Side-chain edits in a minibinder against a bacterial tRNA-specific adenosine deaminase

The starting design was a 69-residue minibinder whose three helices lay against a mostly helical face of a bacterial tRNA-specific adenosine deaminase.

Target: MDYEFFMRIALKEAIKSLKSEDVPIGAIVVKDGRIISRAHNEVEKRGDATAHAELLAIGKAIKKVGYKHLLDCTVFTTLEPCPMCAGALVLARVKTVVYSAKDPKAGAGGSVLNILSHPKLNHRIEVVSGILEEESSSLLKDFFNKLRQNNE

Starting binder: QSIEDLEEMFLGDDDDEDMSIADKIRAAEEFRELLKKALRRFDDPVVQRILRRALRDAERLIEFYKRRQ

Modelled complex:
């Protein structure tokens, strides 16, 4: 599987969050080499603190596959999942999560804690990290720098 | 980048599988305009490179669909 190709698609999806002044985070769900869903962060757009790219993407994918589990699916996300999204990915029985930038404040793929592949949970996700990390990190950093300047 | 690659990058979402060519053009044009605004907003050279690549890809896809309309 070409991880950079799919992460670049997730990164383009992240850019769509800018329309609503949301943090630019994107996610896609891939099955059998095909994208079955995509979503971006909509926390500001929806006024809903849980409207994260990963959660929205897997919700769409579950409806498409017609089953509660996303067996043999790979989720690409531009930022390490938070504890809420990591828990949702485990419950959906996702096979692989590929993430780009680390989240030192809330990352549940190893930065703050490990939910994605925790050995005591009844499902363990294969984790791949660092794909297009500079691109995703630069986008997030530039977004937050501009946001701080506007609020000063 | 083949046209199939560009379609997967922009339109490979199952929720929009029944989109008309006109709907596909509108979606790509809307994204193109967002990219233009983002290019004026962000300063980081890495971000600029991402946005310019995405803009070129969007313009190629729009041209492809307009020829099929």
């Amino acid at each position: 599987m070409d991880y950079e190709f799919f992460m670049r698609i997730a990164l383009k999806e992240a850019i769509k969050s800018l329309k609503s002044e949301d943090v630019p985070i994107g996610a896609i769900v891939v099955k059998d080499g095909r994208i079955i869903s995509r979503a971006h962060n909509e926390v500001e757009k929806r006024g809903d603190a849980t409207a994260h790219a990963e959660l929205l993407a897997i919700g769409k994918a579950i409806k498409k596959v017609g089953y509660k589990h996303l067996l043999d699916c790979t989720v690409f996300t531009t930022l390490e999942p938070c504890p809420m999204c990591a828990g949702a990915l485990v419950l959906a029985r996702v096979k692989t999560v590929v993430y780009s930038a680390k989240d030192p404040k809330a990352g549940a793929g190893g930065s703050v804690l490990n939910i994605l592949s925790h050995p005591k949970l009844n499902h363990r996700i294969e984790v791949v990290s660092g794909i297009l990390e500079e691109e995703s990190s630069s986008l997030l950093k530039d977004f937050f720098n501009k946001l701080r300047q506007n609020n000063e | 980048q083949s046209i199939e690659d560009l379609e997967e990058m922009f339109l490979g979402d199952d929720d929009d599988e029944d989109m008309s060519i006109a709907d596909k053009i509108r979606a790509a044009e809307e994204f193109r305009e967002l990219l233009k605004k983002a290019l004026r907003r962000f300063d980081d050279p890495v971000v600029q490179r991402i946005l310019r690549r995405a803009l070129r890809d969007a313009e190629r896809l729009i041209e492809f669909y307009k020829r099929r309309q």

The binder's first helix rested on target Phe5 and Ile9 and reached the strand residues Ile35 and Arg38. Its second helix covered target Ile15 and Lys16, the following loop met target Asp142 and Phe143, and its third helix ran along target Leu11, Glu135 and Leu139. All structures were computed, and each effect came from comparing predicted interfaces, not from measurement.

1. The Asp43→Ser mutant was predicted to bind about as tightly as the starting design. In the loop before the third helix, serine kept the backbone hydrogen bond to target Asp142 and replaced a salt bridge to target Lys146 with a hydrogen bond. The charge seemed dispensable, but the edit was not kept.

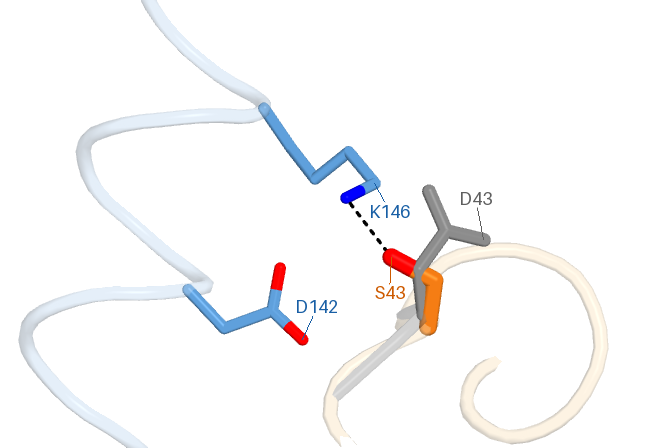
Asp43→Ser, with the old side chain in gray, the new one in orange, and target Asp142 and Lys146 in blue. The close-ups each come from a single predicted structure, whose polar contacts are dashed; some don't hold up in repeat predictions, and the text doesn't count them.

2. After Asp13→Arg, the modelled interface was plausibly as stable as before. This residue, in the loop after the first helix, left target Arg38 and formed a salt bridge with target Glu42. It also came near target Lys45, so repulsion may have offset the attraction.

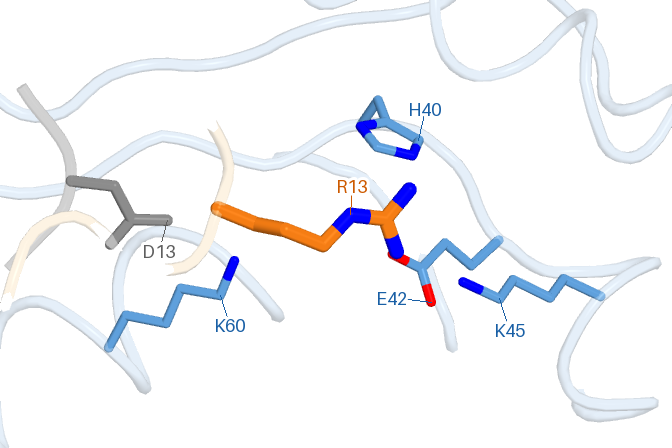
Asp13→Arg near target His40, Glu42, Lys45 and Lys60, with the old binder laid onto the new pose.

3. Ile50→Lys was a large loss for predicted binding. From the third helix, isoleucine had packed against target Leu11 and Glu135. The mutant could not be placed reliably, so its contacts are unknown, but a charge may be costly beside the target's leucine.

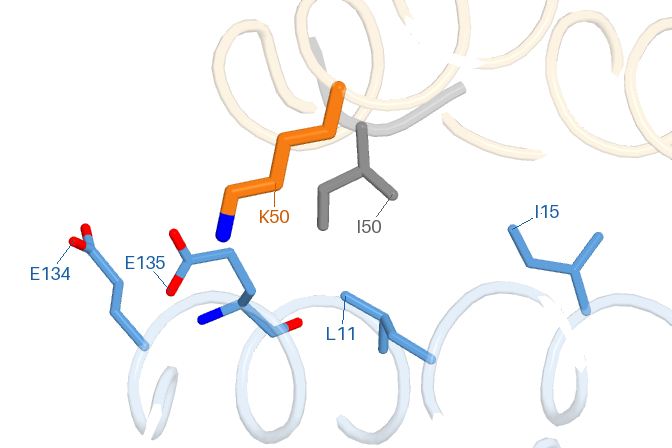
Ile50→Lys laid onto the earlier design's pose, with target Leu11, Ile15, Glu134 and Glu135.

4. In the predictions, Arg41→Glu appeared neutral. This second-helix residue gave up its salt bridge to target Glu21 and settled against target Lys146, which lost its own bridge to binder Asp43. Neither pairing seemed essential.

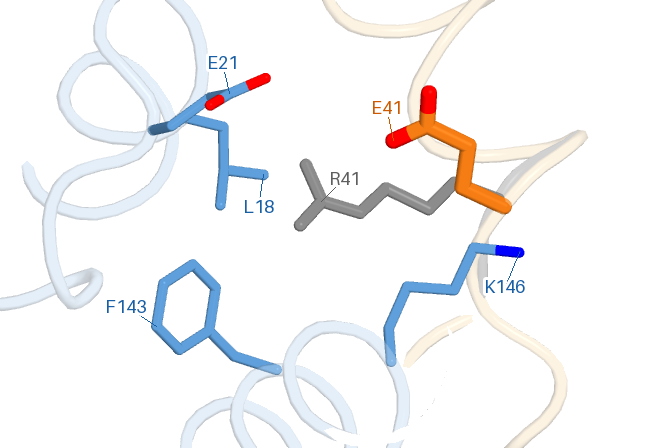
Arg41→Glu with target Leu18, Glu21, Phe143 and Lys146.

5. Together, Phe31→Tyr and Val47→Ile sharply reduced computed binding. On the second helix, tyrosine hydrogen-bonded to the backbone of target Lys12 but lost phenylalanine's packing against target Ile15. On the third, isoleucine touched target Ser138 and Leu139 as valine had, while binder Ile50 slipped off target Leu11. Either the added hydroxyl or the bulkier isoleucine could have disturbed the fit.

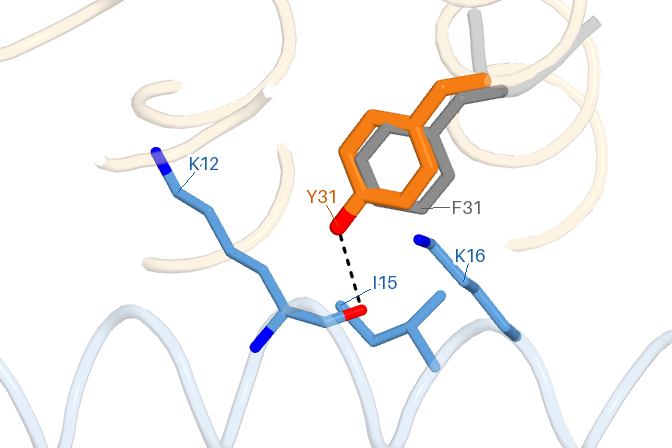
Phe31→Tyr with target Lys12, Ile15 and Lys16.

6. The Gly12→Ala mutant was predicted to bind more tightly than the start, and became the best design so far. Glycine had grazed target Ile35 and Arg38, alanine grazed only Ile35, and binder Met9 lost its backbone hydrogen bond to target Arg38. These contacts do not explain the gain, though alanine may have stiffened the loop.

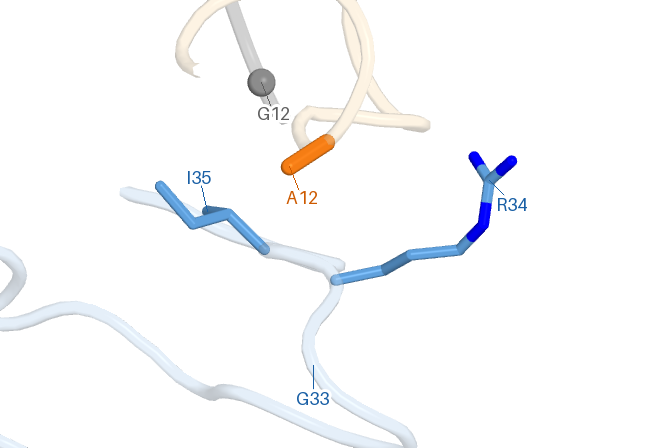
Gly12→Ala near target Gly33, Arg34 and Ile35, with the old binder laid onto the new pose.

7. With Asp13→Tyr and Glu30→Trp, the modelled interface was plausibly far less stable. The loop aspartate had only brushed target Arg38, while the second-helix glutamate had formed a salt bridge with target Lys19. No dependable pose emerged, and the cost of losing that bridge could not be separated from that of adding large rings.

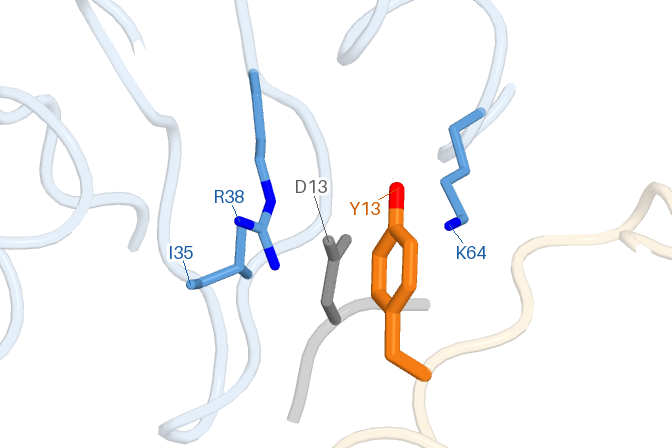
Asp13→Tyr laid onto the earlier design's pose, with target Ile35, Arg38 and Lys64.

8. Ile50→Leu with Ala54→Met was a gain for predicted binding, and both third-helix edits were carried forward. Leucine kept the contact with target Glu135 and reached target Leu11, which isoleucine no longer did in the best design so far. Methionine extended alanine's contact with target Lys12 to Leu11 and Ile15. Fuller coverage of this hydrophobic patch probably helped, though neither edit was tested alone.

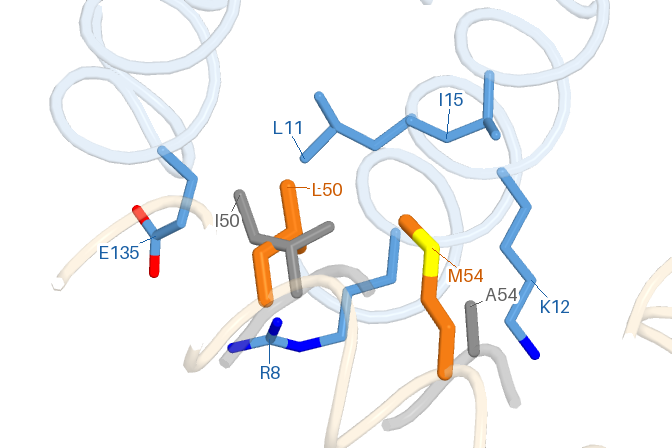
Ile50→Leu and Ala54→Met with target Arg8, Leu11, Lys12, Ile15 and Glu135.

9. Glu17→Lys with Leu51→Met appeared to leave predicted binding unchanged. The loop glutamate had no lasting target contact, and lysine sat near the like charge of target Arg34. In the third helix, leucine's packing against target Ile15 gave way to glancing contacts with Ile15, Leu18 and Leu139. Neither edit was retained.

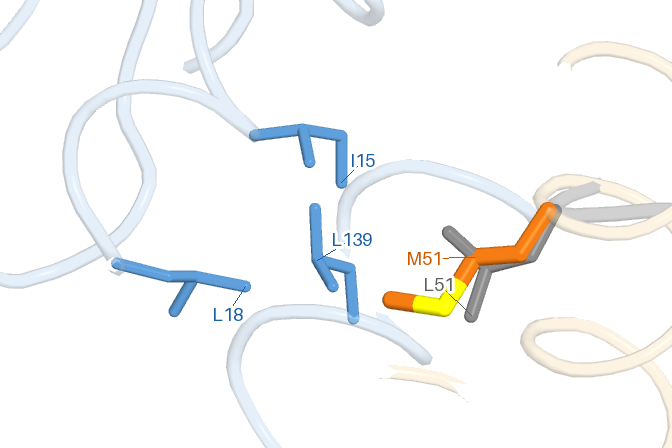
Leu51→Met with target Ile15, Leu18 and Leu139.

10. With Glu30→Gln and Arg41→Thr, computed binding was comparable to that of the best design so far. The second helix lost its salt bridges to target Lys19 and Glu21, along with arginine's packing against target Phe143. These interactions apparently contributed little.

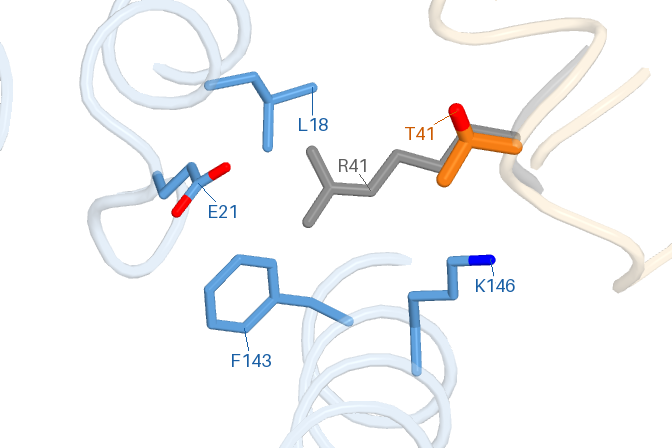
Arg41→Thr with target Leu18, Glu21, Phe143 and Lys146.

11. Arg41→Glu, now in the updated binder, was predicted to bind about as tightly as the best design so far. Glutamate left target Glu21 and Phe143 and only skimmed Lys146, while binder Asp14 gained a salt bridge to target Lys64. Again the position tolerated either charge.

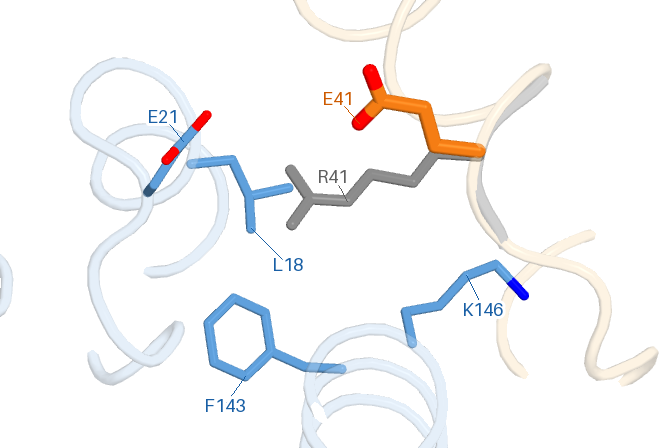
Arg41→Glu beside target Leu18, Glu21, Phe143 and Lys146.

12. After Glu8→Gln, the modelled interface looked about as stable as before. This first-helix residue still lay against target Phe5, kept its backbone hydrogen bond to target Arg38, and added contact with target Ile35. None of these requires a charge, which may explain the tolerance.

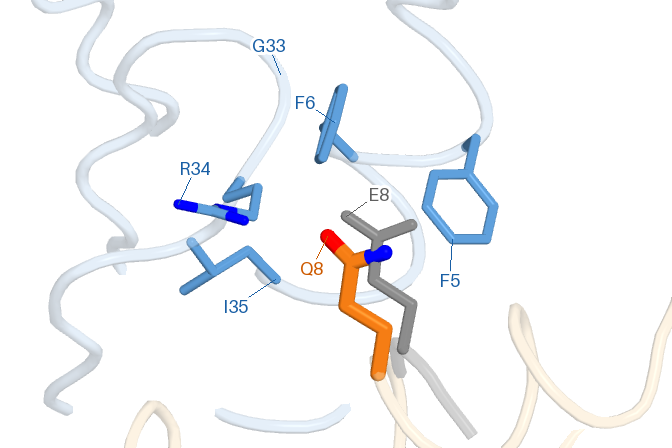
Glu8→Gln with target Phe5, Phe6, Gly33, Arg34 and Ile35.

13. Asp5→Glu with Phe10→Trp was neutral for predicted binding. In the first helix, glutamate rested on target Phe5 as aspartate had, and tryptophan leaned on target Lys12, which phenylalanine had scarcely reached. The added bulk brought no evident benefit.

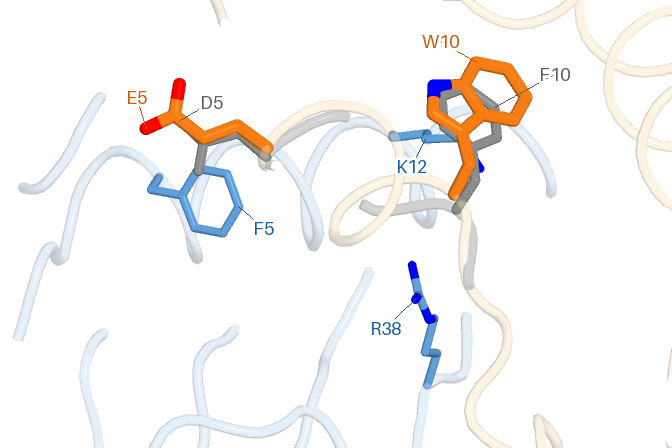
Phe10→Trp and Asp5→Glu with target Phe5, Lys12 and Arg38.

14. In the predictions, Asp5→Met appeared to make little difference. Methionine took over aspartate's contact with target Phe5 and added no others. A hydrophobic chain generally suits an aromatic neighbor, but this position seemed indifferent.

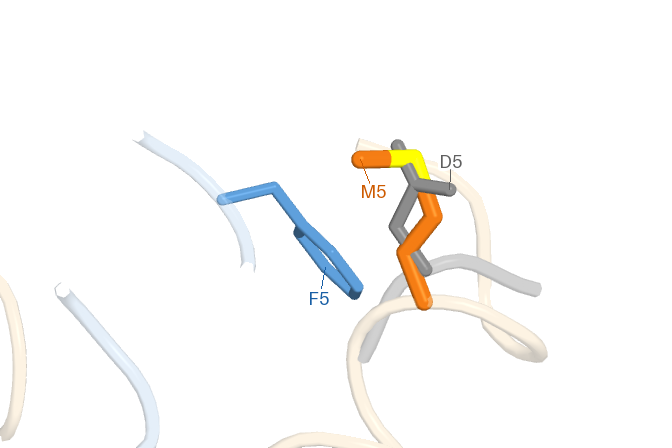
Asp5→Met with target Phe5.

15. Leu11→Ala improved computed binding and was carried forward. Just past the binder's first helix, leucine had made only faint contact with target Arg38, whereas alanine formed a backbone hydrogen bond to it. Binder Asp13 also settled against that arginine, hydrogen-bonded to its backbone and formed a salt bridge with target Lys60. The smaller side chain may have let the loop sit closer.

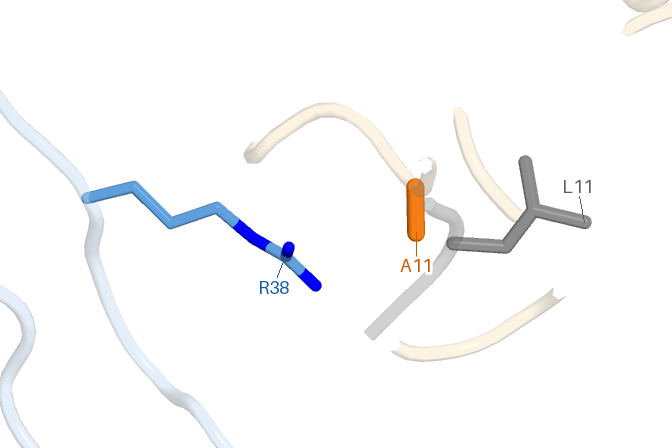
Binder Leu11→Ala with target Arg38.

16. The mutant carrying Gln1→Ile and Met9→Tyr was predicted to bind less tightly than the best design so far. The binder's first residue lost a faint contact with target Phe5. In the first helix, tyrosine held on to target Ile9 and Arg38 but traded Phe5 for Arg8 and Lys12. Reduced coverage of the target's phenylalanine may have mattered, though the edits were not separated.

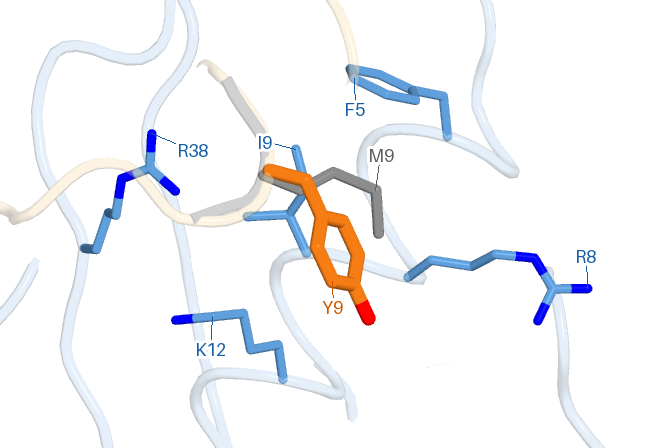
Met9→Tyr with target Phe5, Arg8, Ile9, Lys12 and Arg38.

17. After Leu50→Asp, the modelled interface was plausibly less stable. Aspartate lost the packing against target Leu11 and put a negative charge beside target Glu135. Binder Ala11 and Asp13 also lost their hydrogen bonds to target Arg38. Since lysine had fared badly here too, the position probably needed a hydrophobic side chain.

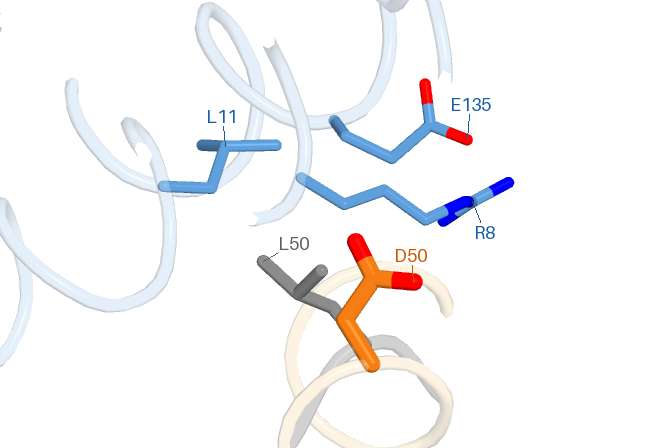
Leu50→Asp with target Arg8, Leu11 and Glu135.

18. Arg53→Lys was neutral for predicted binding. The third-helix arginine had lain against target Arg8 despite their like charges, and lysine hardly reached it. Reduced repulsion may have balanced the lost packing and the loss of hydrogen bonds from binder Ala11 and Asp13 to target Arg38.

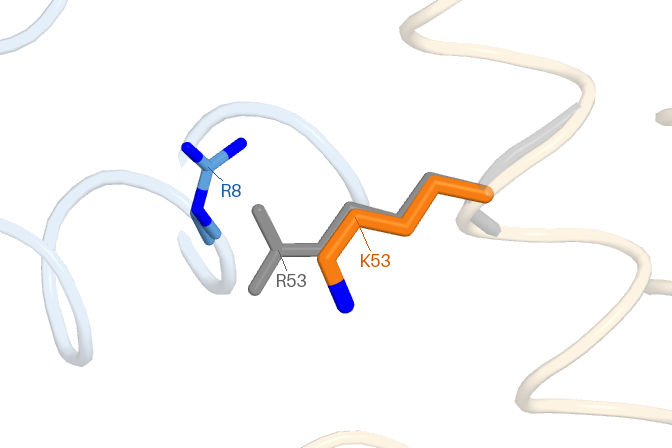
Arg53→Lys with target Arg8.

19. Asp13→Phe with Leu51→Phe appeared to compromise predicted binding severely. The loop residue lost its contacts with target Ser37, Arg38 and Lys60 and merely brushed Lys16. The third-helix phenylalanine kept target Ile15 and added Leu139, while binder Phe31 lost touch with target Lys16. A dislodged loop, crowding in the hydrophobic patch, or both could have been responsible.

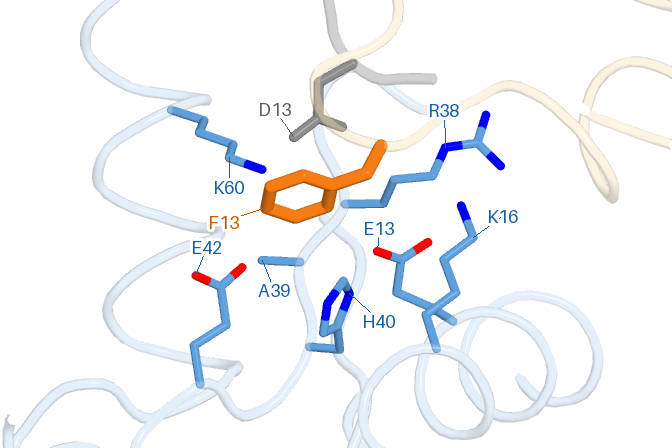
Asp13→Phe with target residues including Lys16, Arg38 and Lys60, the old binder laid onto the new pose.

The best design overall was mutant 15, which carried Leu11→Ala, Gly12→Ala, Ile50→Leu and Ala54→Met. Its interface was modelled with confidence, and it was predicted to bind far better than the start.

Final binder: QSIEDLEEMFAADDDDEDMSIADKIRAAEEFRELLKKALRRFDDPVVQRLLRRMLRDAERLIEFYKRRQ

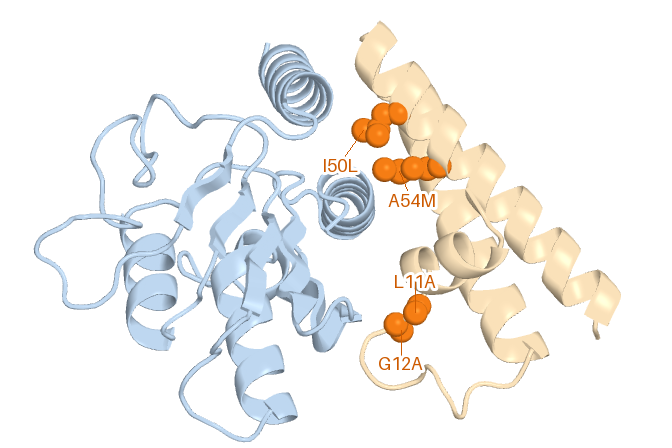
The whole final complex, with the target in pale blue, the binder in pale orange, and side chains that differ from the start as orange spheres.

Against this target, the predictions favored hydrophobic coverage of its Leu11, its Ile15 and the carbon chain of its Lys12, supplied by binder Phe31, Leu50, Leu51 and Met54. Binder Met9 covered target Phe5 and Ile9. Binder Phe42, Val46 and Val47 packed along the target helix spanning Glu134 to Phe143, although none was tested alone. Beside target Arg38, the predictions favored alanine at binder positions 11 and 12, with Asp13 supplying polar contacts.

Binder positions 5, 8, 41, 43 and 53 tolerated the substitutions tried, and several salt bridges seemed expendable. The clearest thing to avoid was a charge of either sign at binder position 50. Every mutant with a new aromatic side chain at binder position 9, 13, 30 or 51, or with tyrosine at 31 and isoleucine at 47, was also predicted to bind more weakly, but those cautions rest on paired edits.